# Fitting a helical minibinder to 8-oxo-dGTP diphosphatase

The enzyme 8-oxo-dGTP diphosphatase breaks down an oxidized nucleotide before it can enter DNA. The site considered here combines hydrophobic and aromatic strand residues with charged and polar neighbours.

Target sequence: MNSKKKTKTIRVAAGIICDSLEQKKKFFATAKGYGEFKGQWEFPGGKIEDGETPEQALIREIKEELGVRVRIGALIDTIEYDYPNFHLVMYCFFCELIEGEIKLLEAESGKWLTKETLYEVSWLPADVILVARIKELIC

Starting binder, 67 residues: SPAEVERRAQEYVHKVVKLDDDIAVRLNNKVMFLLQQGDPRAVEVARRVEELLEAGDAAGARRVLSQ

Predicted complex (target, then binder):
Amino acid sequence: MNSKKKTKTIRVAAGIICDSLEQKKKFFATAKGYGEFKGQWEFPGGKIEDGETPEQALIREIKEELGVRVRIGALIDTIEYDYPNFHLVMYCFFCELIEGEIKLLEAESGKWLTKETLYEVSWLPADVILVARIKELIC
Amino acid sequence: SPAEVERRAQEYVHKVVKLDDDIAVRLNNKVMFLLQQGDPRAVEVARRVEELLEAGDAAGARRVLSQ
């Protein structure tokens, strides 16, 4: 018997904060959890609220989470993922800092990663997909 | 059994989806991570987050997800 219920779609934006949009040598990621284990790593971002564009949501979320203002660069990809209870649509952008110093206002840890160190942390499921795409785009 | 742990955890995630979208995404990611490691805490974490949200304690729910 097939009883597939309607699945809510949750739209999020994620920002890959680079050292610069020209160079793209370093990428800032954050981790949940605290020092007794590696935790789960992700890029900053969050839910897109009604009336916002993905870019607007990302600027707001990065300000809330890290206390900085960013310039939104190119859309990397729109990643879709089927979780059992909802469908995720994640709009992923390169961005760069234009004002402020990064502060961890919500996350327990933060780290600048390079192409060579991107897999040295354990990524959340959707972010694993994003990391693979980033590696394809940078040299 | 791993399947039963997943089913029970997902029941709580379903309830959280109705309460707070952002926390639901974060919870589901944590649950999937724990399930991949075979960690039965997936159920306990999901249950606790749902409880805190029902009580109006979103900050508490986020703290559980940070652990």

The binder met this site mainly through its second helix, with help from its first. Each step tested a variant of the running best. All structures and binding outcomes were computed, and none was measured.

## Polar contacts on the second helix

Step 1 made the change N29W, replacing a binder asparagine that rested against target L124. In silico, the variant's affinity declined relative to the running best, here the starting design. Its placement was uncertain, but tryptophan may have been too bulky.

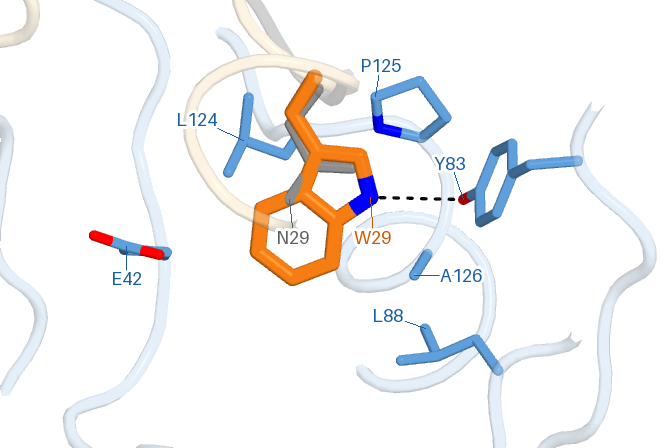
N29W near target Y83, L124 and P125, with the old side chain gray, the new one orange and target residues blue. Each close-up shows one of several predicted models, with close polar atoms joined by dashes; a bond that most other predictions lack is treated as absent in the text.

Step 2, D21L, replaced an aspartate that formed salt bridges with target K8 and K47 and touched I10. The modelled complex appeared far less stable than the running best. No reliable pose emerged, but neutral leucine cannot pair with either lysine, a likely cause.

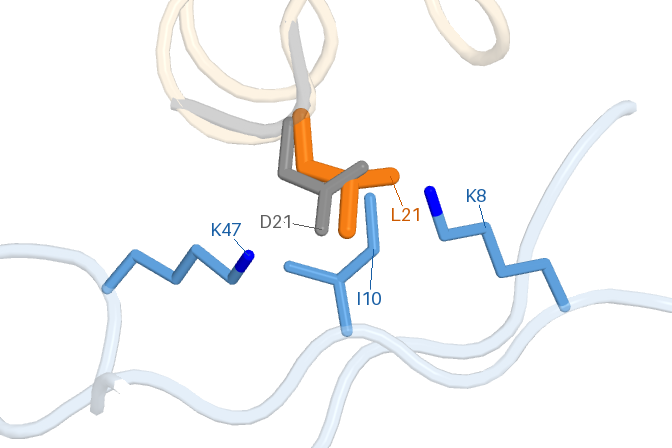
D21L laid onto the earlier pose, beside target K8, I10 and K47.

Step 3 returned to the asparagine beside target L124 with N29F. This was predicted to lower affinity. The binding geometry was unresolved, though the result echoed tryptophan's, suggesting that large aromatic rings suited this position poorly.

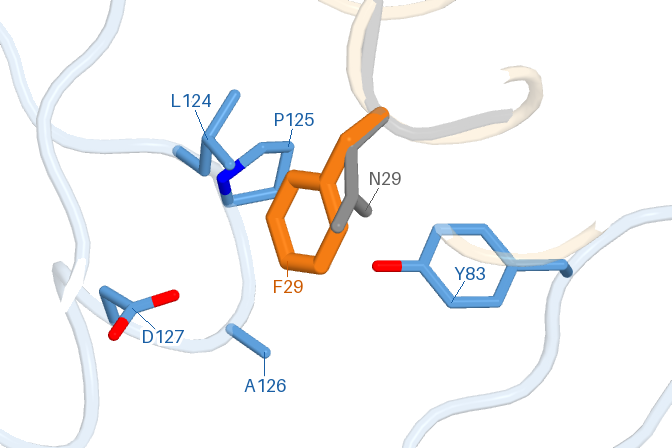
N29F overlaid on the earlier pose, near target Y83, L124 and P125.

Step 4, D21E, lengthened the acid bridging target K8 and K47 by one carbon. Computed affinity fell far below that of the running best, and the binder could not be placed reliably. Since glutamate kept the charge, aspartate's shorter reach probably mattered too.

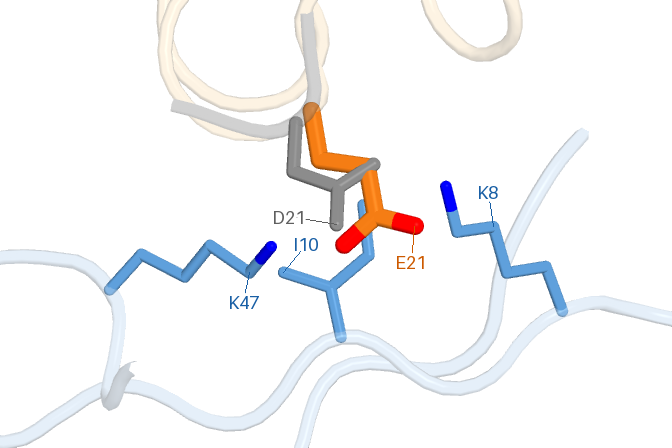
D21E laid onto the earlier pose, with target K8, I10 and K47.

## The first helix and the target's loops and rings

Step 5, H14S, replaced a first-helix histidine that only grazed target N85. The predicted complex appeared far more stable, and this variant became the running best. Serine also just brushed N85, so the contacts did not explain the gain.

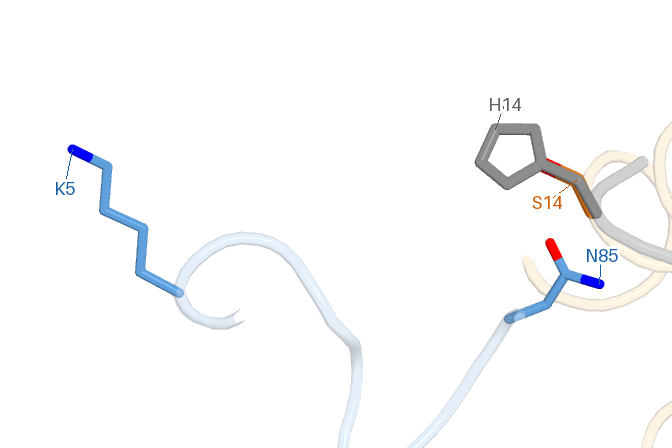
H14S with target K5 and N85.

Step 6 combined F33N and L65D. Binder F33 lay against target G39 and Q40, while L65, on the fourth helix, had no lasting target contact. The pair was expected to lower affinity sharply and gave no dependable pose. Lost aromatic packing or a new charge disturbing the binder's fold could have been responsible.

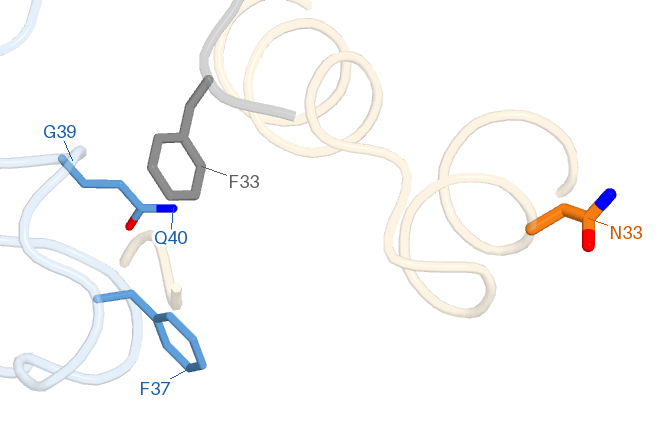
F33N overlaid on the earlier pose, near target F37, G39 and Q40.

Step 7, N28I, changed a second-helix asparagine nestled against target Y83 and F86. In silico, affinity declined steeply relative to the running best. The new contacts were uncertain, but isoleucine branches close to the backbone and may have crowded those rings.

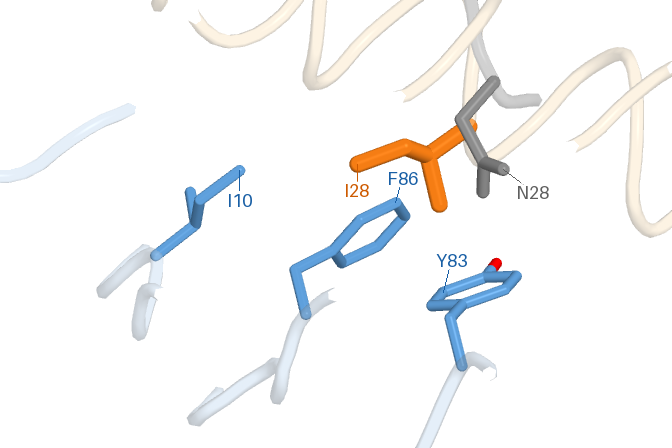
N28I beside target I10, Y83 and F86.

Step 8 paired V17I with R26W. Binder V17 touched target K8 and made a backbone hydrogen bond to it; R26 formed salt bridges with target E65 and E106 but sat near the like-charged K32. The modelled complex appeared less stable than the running best.

I17 kept the K8 contacts and added target N85 and F86, while W26 leaned on K32. Elsewhere, binder L34 reached target F37, and binder D22 hydrogen-bonded to the K47 backbone but approached the acidic E49. Losing the salt bridges may have outweighed the added packing, though neither change was tested alone.

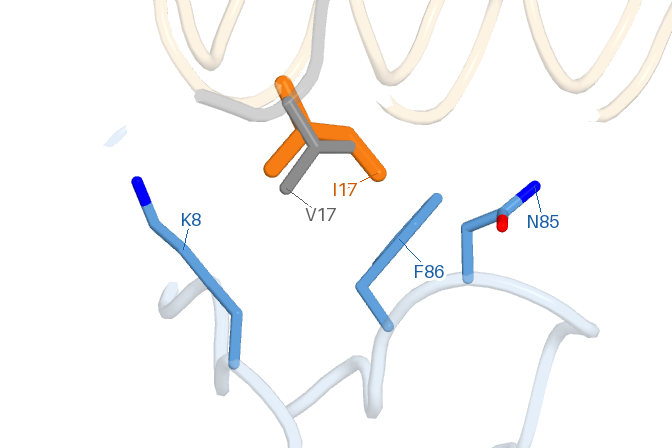
V17I with target K8, N85 and F86.

## The target's lysine pair

Step 9 made D21Y and L65M, replacing the partner of target K8 and K47 along with a leucine outside the interface. Together they were predicted to lower affinity greatly. No trustworthy pose resulted, and the missing negative charge was the likelier cause.

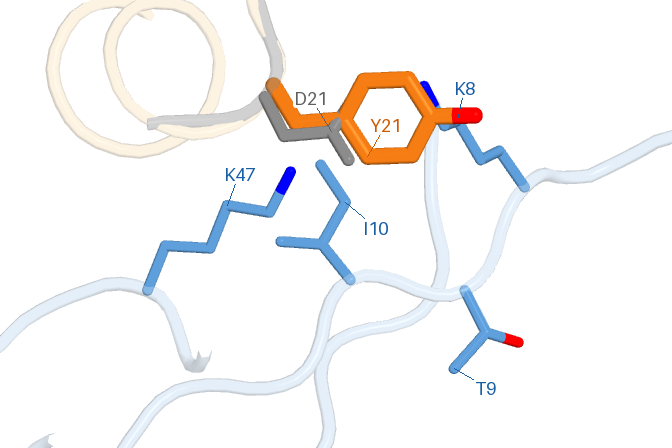
D21Y laid onto the earlier pose, near target K8, I10 and K47.

Step 10 repeated D21L, removing the same lysine-bridging aspartate with H14S now present. Computed affinity again dropped far below that of the running best, with the binder's position unresolved. Serine at 14 apparently could not compensate for the salt bridges.

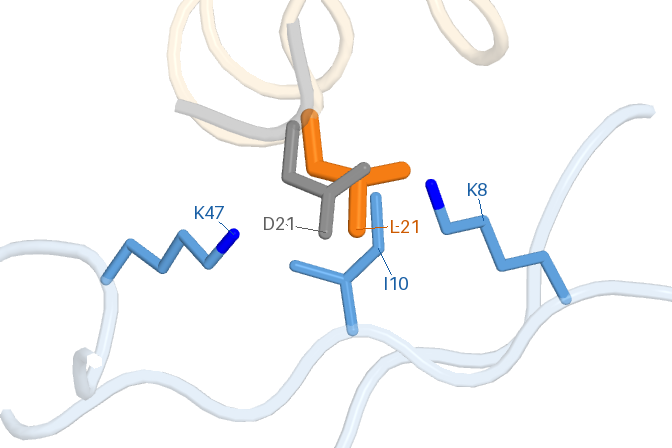
D21L overlaid on the earlier pose, with target K8, I10 and K47.

Step 11 joined D21Y, at the lysine pair, with K30S, at a binder position lacking steady target contact. The predicted complex appeared much less stable than the running best. Its geometry was unclear, and although K30S may have contributed, every variant lacking D21 fared similarly.

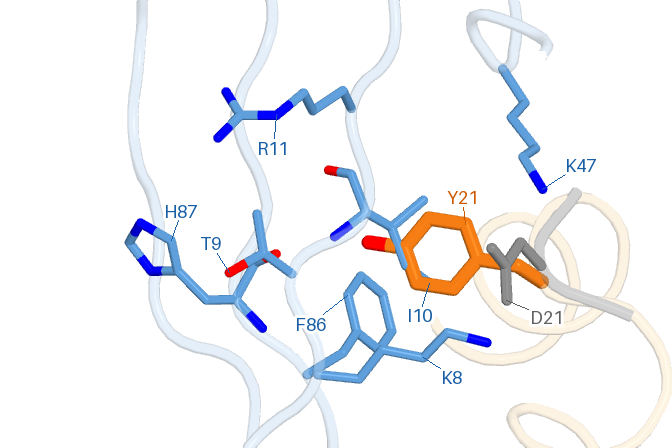
D21Y laid onto the earlier pose, among target K8, I10, K47 and F86.

## The middle of the second helix

Step 12 combined V25I and K30R. Binder V25 sat against target I10 and F86, while K30 had no consistent partner. The pair was predicted to raise affinity and joined H14S in the running best.

I25 kept valine's contacts, and R30 settled against target F37. Binder L34 also met F37, N29 gained a backbone hydrogen bond to target Q40, and binder R41 formed a salt bridge with target E36. Fuller hydrophobic packing or arginine's broad end against a ring could have helped, but their shares could not be separated.

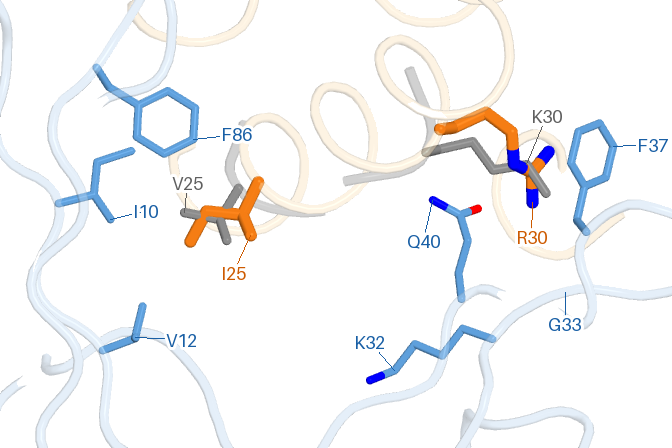
V25I and K30R with target I10, F37, Q40 and F86.

Step 13, A24S, added a hydroxyl to an alanine that skimmed target F86. In silico, affinity declined relative to the running best. Serine hardly touched F86 either. Binder I25 and N29 gained contacts with target L88 and Y83, respectively, but V13 and V17 lost packing against target N85 and K8, suggesting a shift at the first helix's expense.

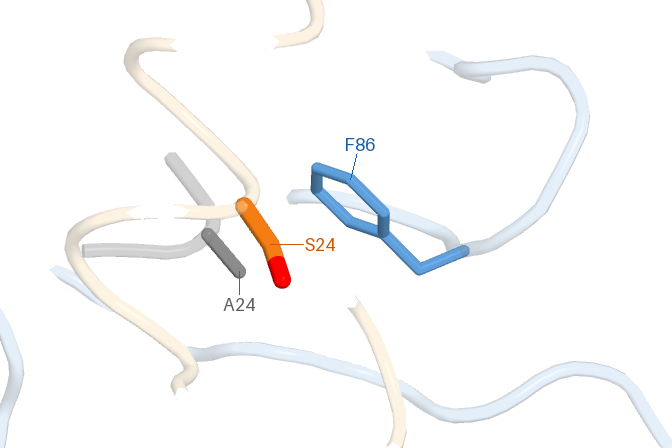
A24S beside target F86.

Step 14, N28S, shortened the asparagine lying against target Y83 and F86. The modelled complex appeared more stable, and the change was carried forward. Serine retained both contacts, while binder I25 reached target L88 and binder N29 touched and hydrogen-bonded to Y83. The smaller side chain probably let the helix sit closer.

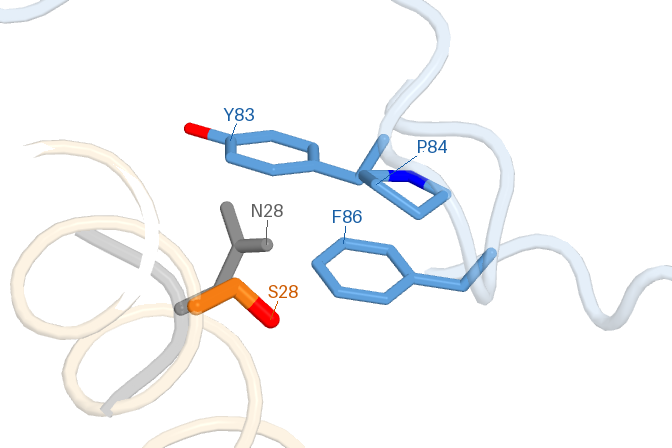
N28S with target Y83, P84 and F86.

## Acidic, aromatic and peripheral contacts

Step 15, D22K, reversed the charge of an aspartate that hydrogen-bonded to the backbone of target K47, near the acidic E49 and E61. It was predicted to leave affinity about the same and was not kept. Lysine formed a salt bridge with E61, perhaps only offsetting the lost hydrogen bond.

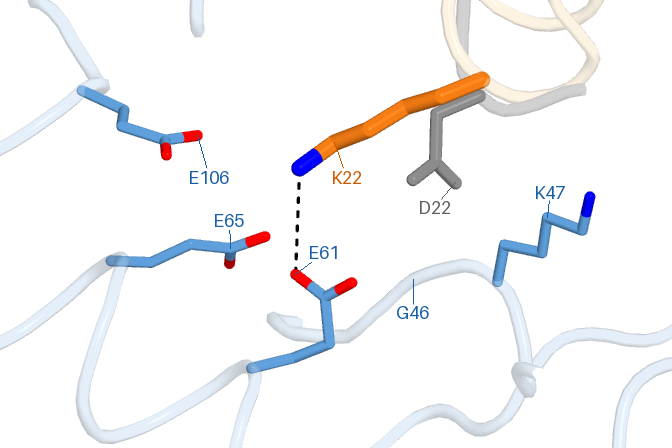
D22K near target K47, E61 and E65.

Step 16, S28Y, replaced the serine against target Y83 and F86. Computed affinity fell far below that of the running best. No convincing pose emerged, but crowding by tyrosine would fit the results for both isoleucine and serine.

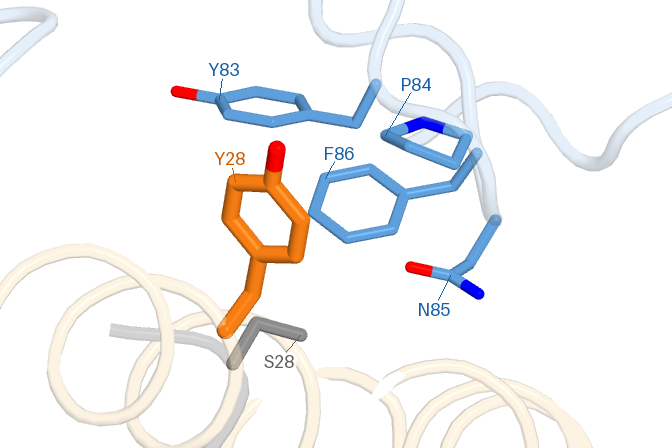
S28Y laid onto the earlier pose, beside target Y83 and F86.

Step 17, S66A, changed a fourth-helix serine in glancing contact with target K32 and Y34. The modelled complex appeared about as stable as the running best, which stayed in place. Alanine brushed target G33 and Y34, while binder D22 lost both its hydrogen bond to K47 and its unfavorable closeness to E61. Position 66 was probably too peripheral to matter much.

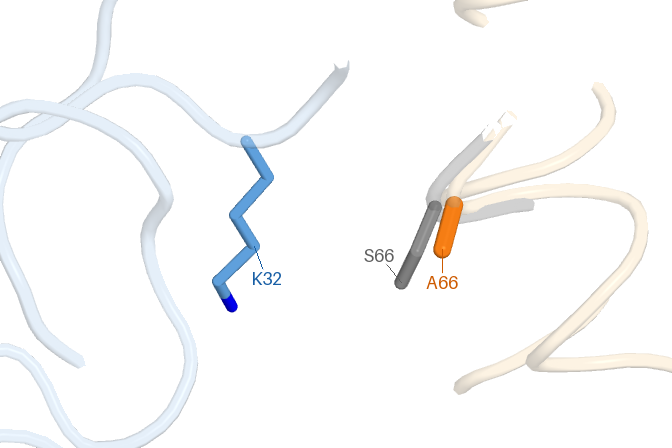
S66A with target K32.

## The interface as a whole

The best design overall carried H14S, V25I, N28S and K30R. Its predicted binding ranked far above that of the start, and its interface was modelled with confidence.

Final sequence: SPAEVERRAQEYVSKVVKLDDDIAIRLSNRVMFLLQQGDPRAVEVARRVEELLEAGDAAGARRVLSQ

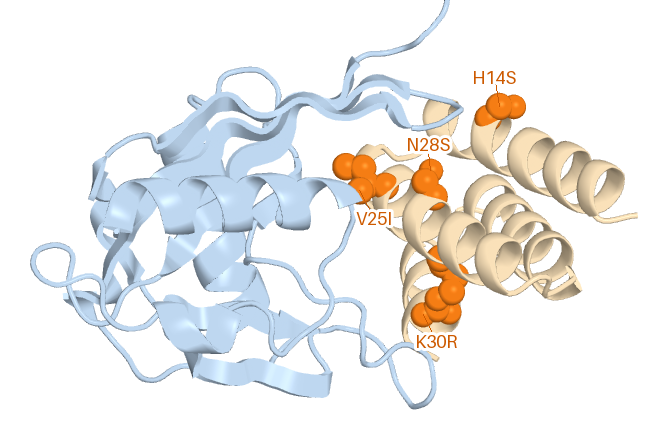
The final complex, with the target pale blue, the binder pale orange and side chains differing from the start as orange spheres.

The predictions favor aspartate at binder position 21, paired with target K8 and K47. Along the same helix, they favor a small residue at 28 against target Y83 and F86, and asparagine over large rings at 29. Hydrophobic I25, facing target I10, F86 and L88, and long, charged R30, facing F37, have support as a pair. Binder M32, F33 and L34 supply further hydrophobic contact.

On the first helix, polar Q10 and nonpolar V13 meet target N85, while V17 holds target K8. Serine is strongly favored over histidine at 14, for reasons the contacts leave open.

The predictions argue against replacing D21, even with glutamate, and against isoleucine or tyrosine at 28, aromatics at 29 and serine at 24. Removing F33 or R26 also looks risky, although each was changed only alongside another residue.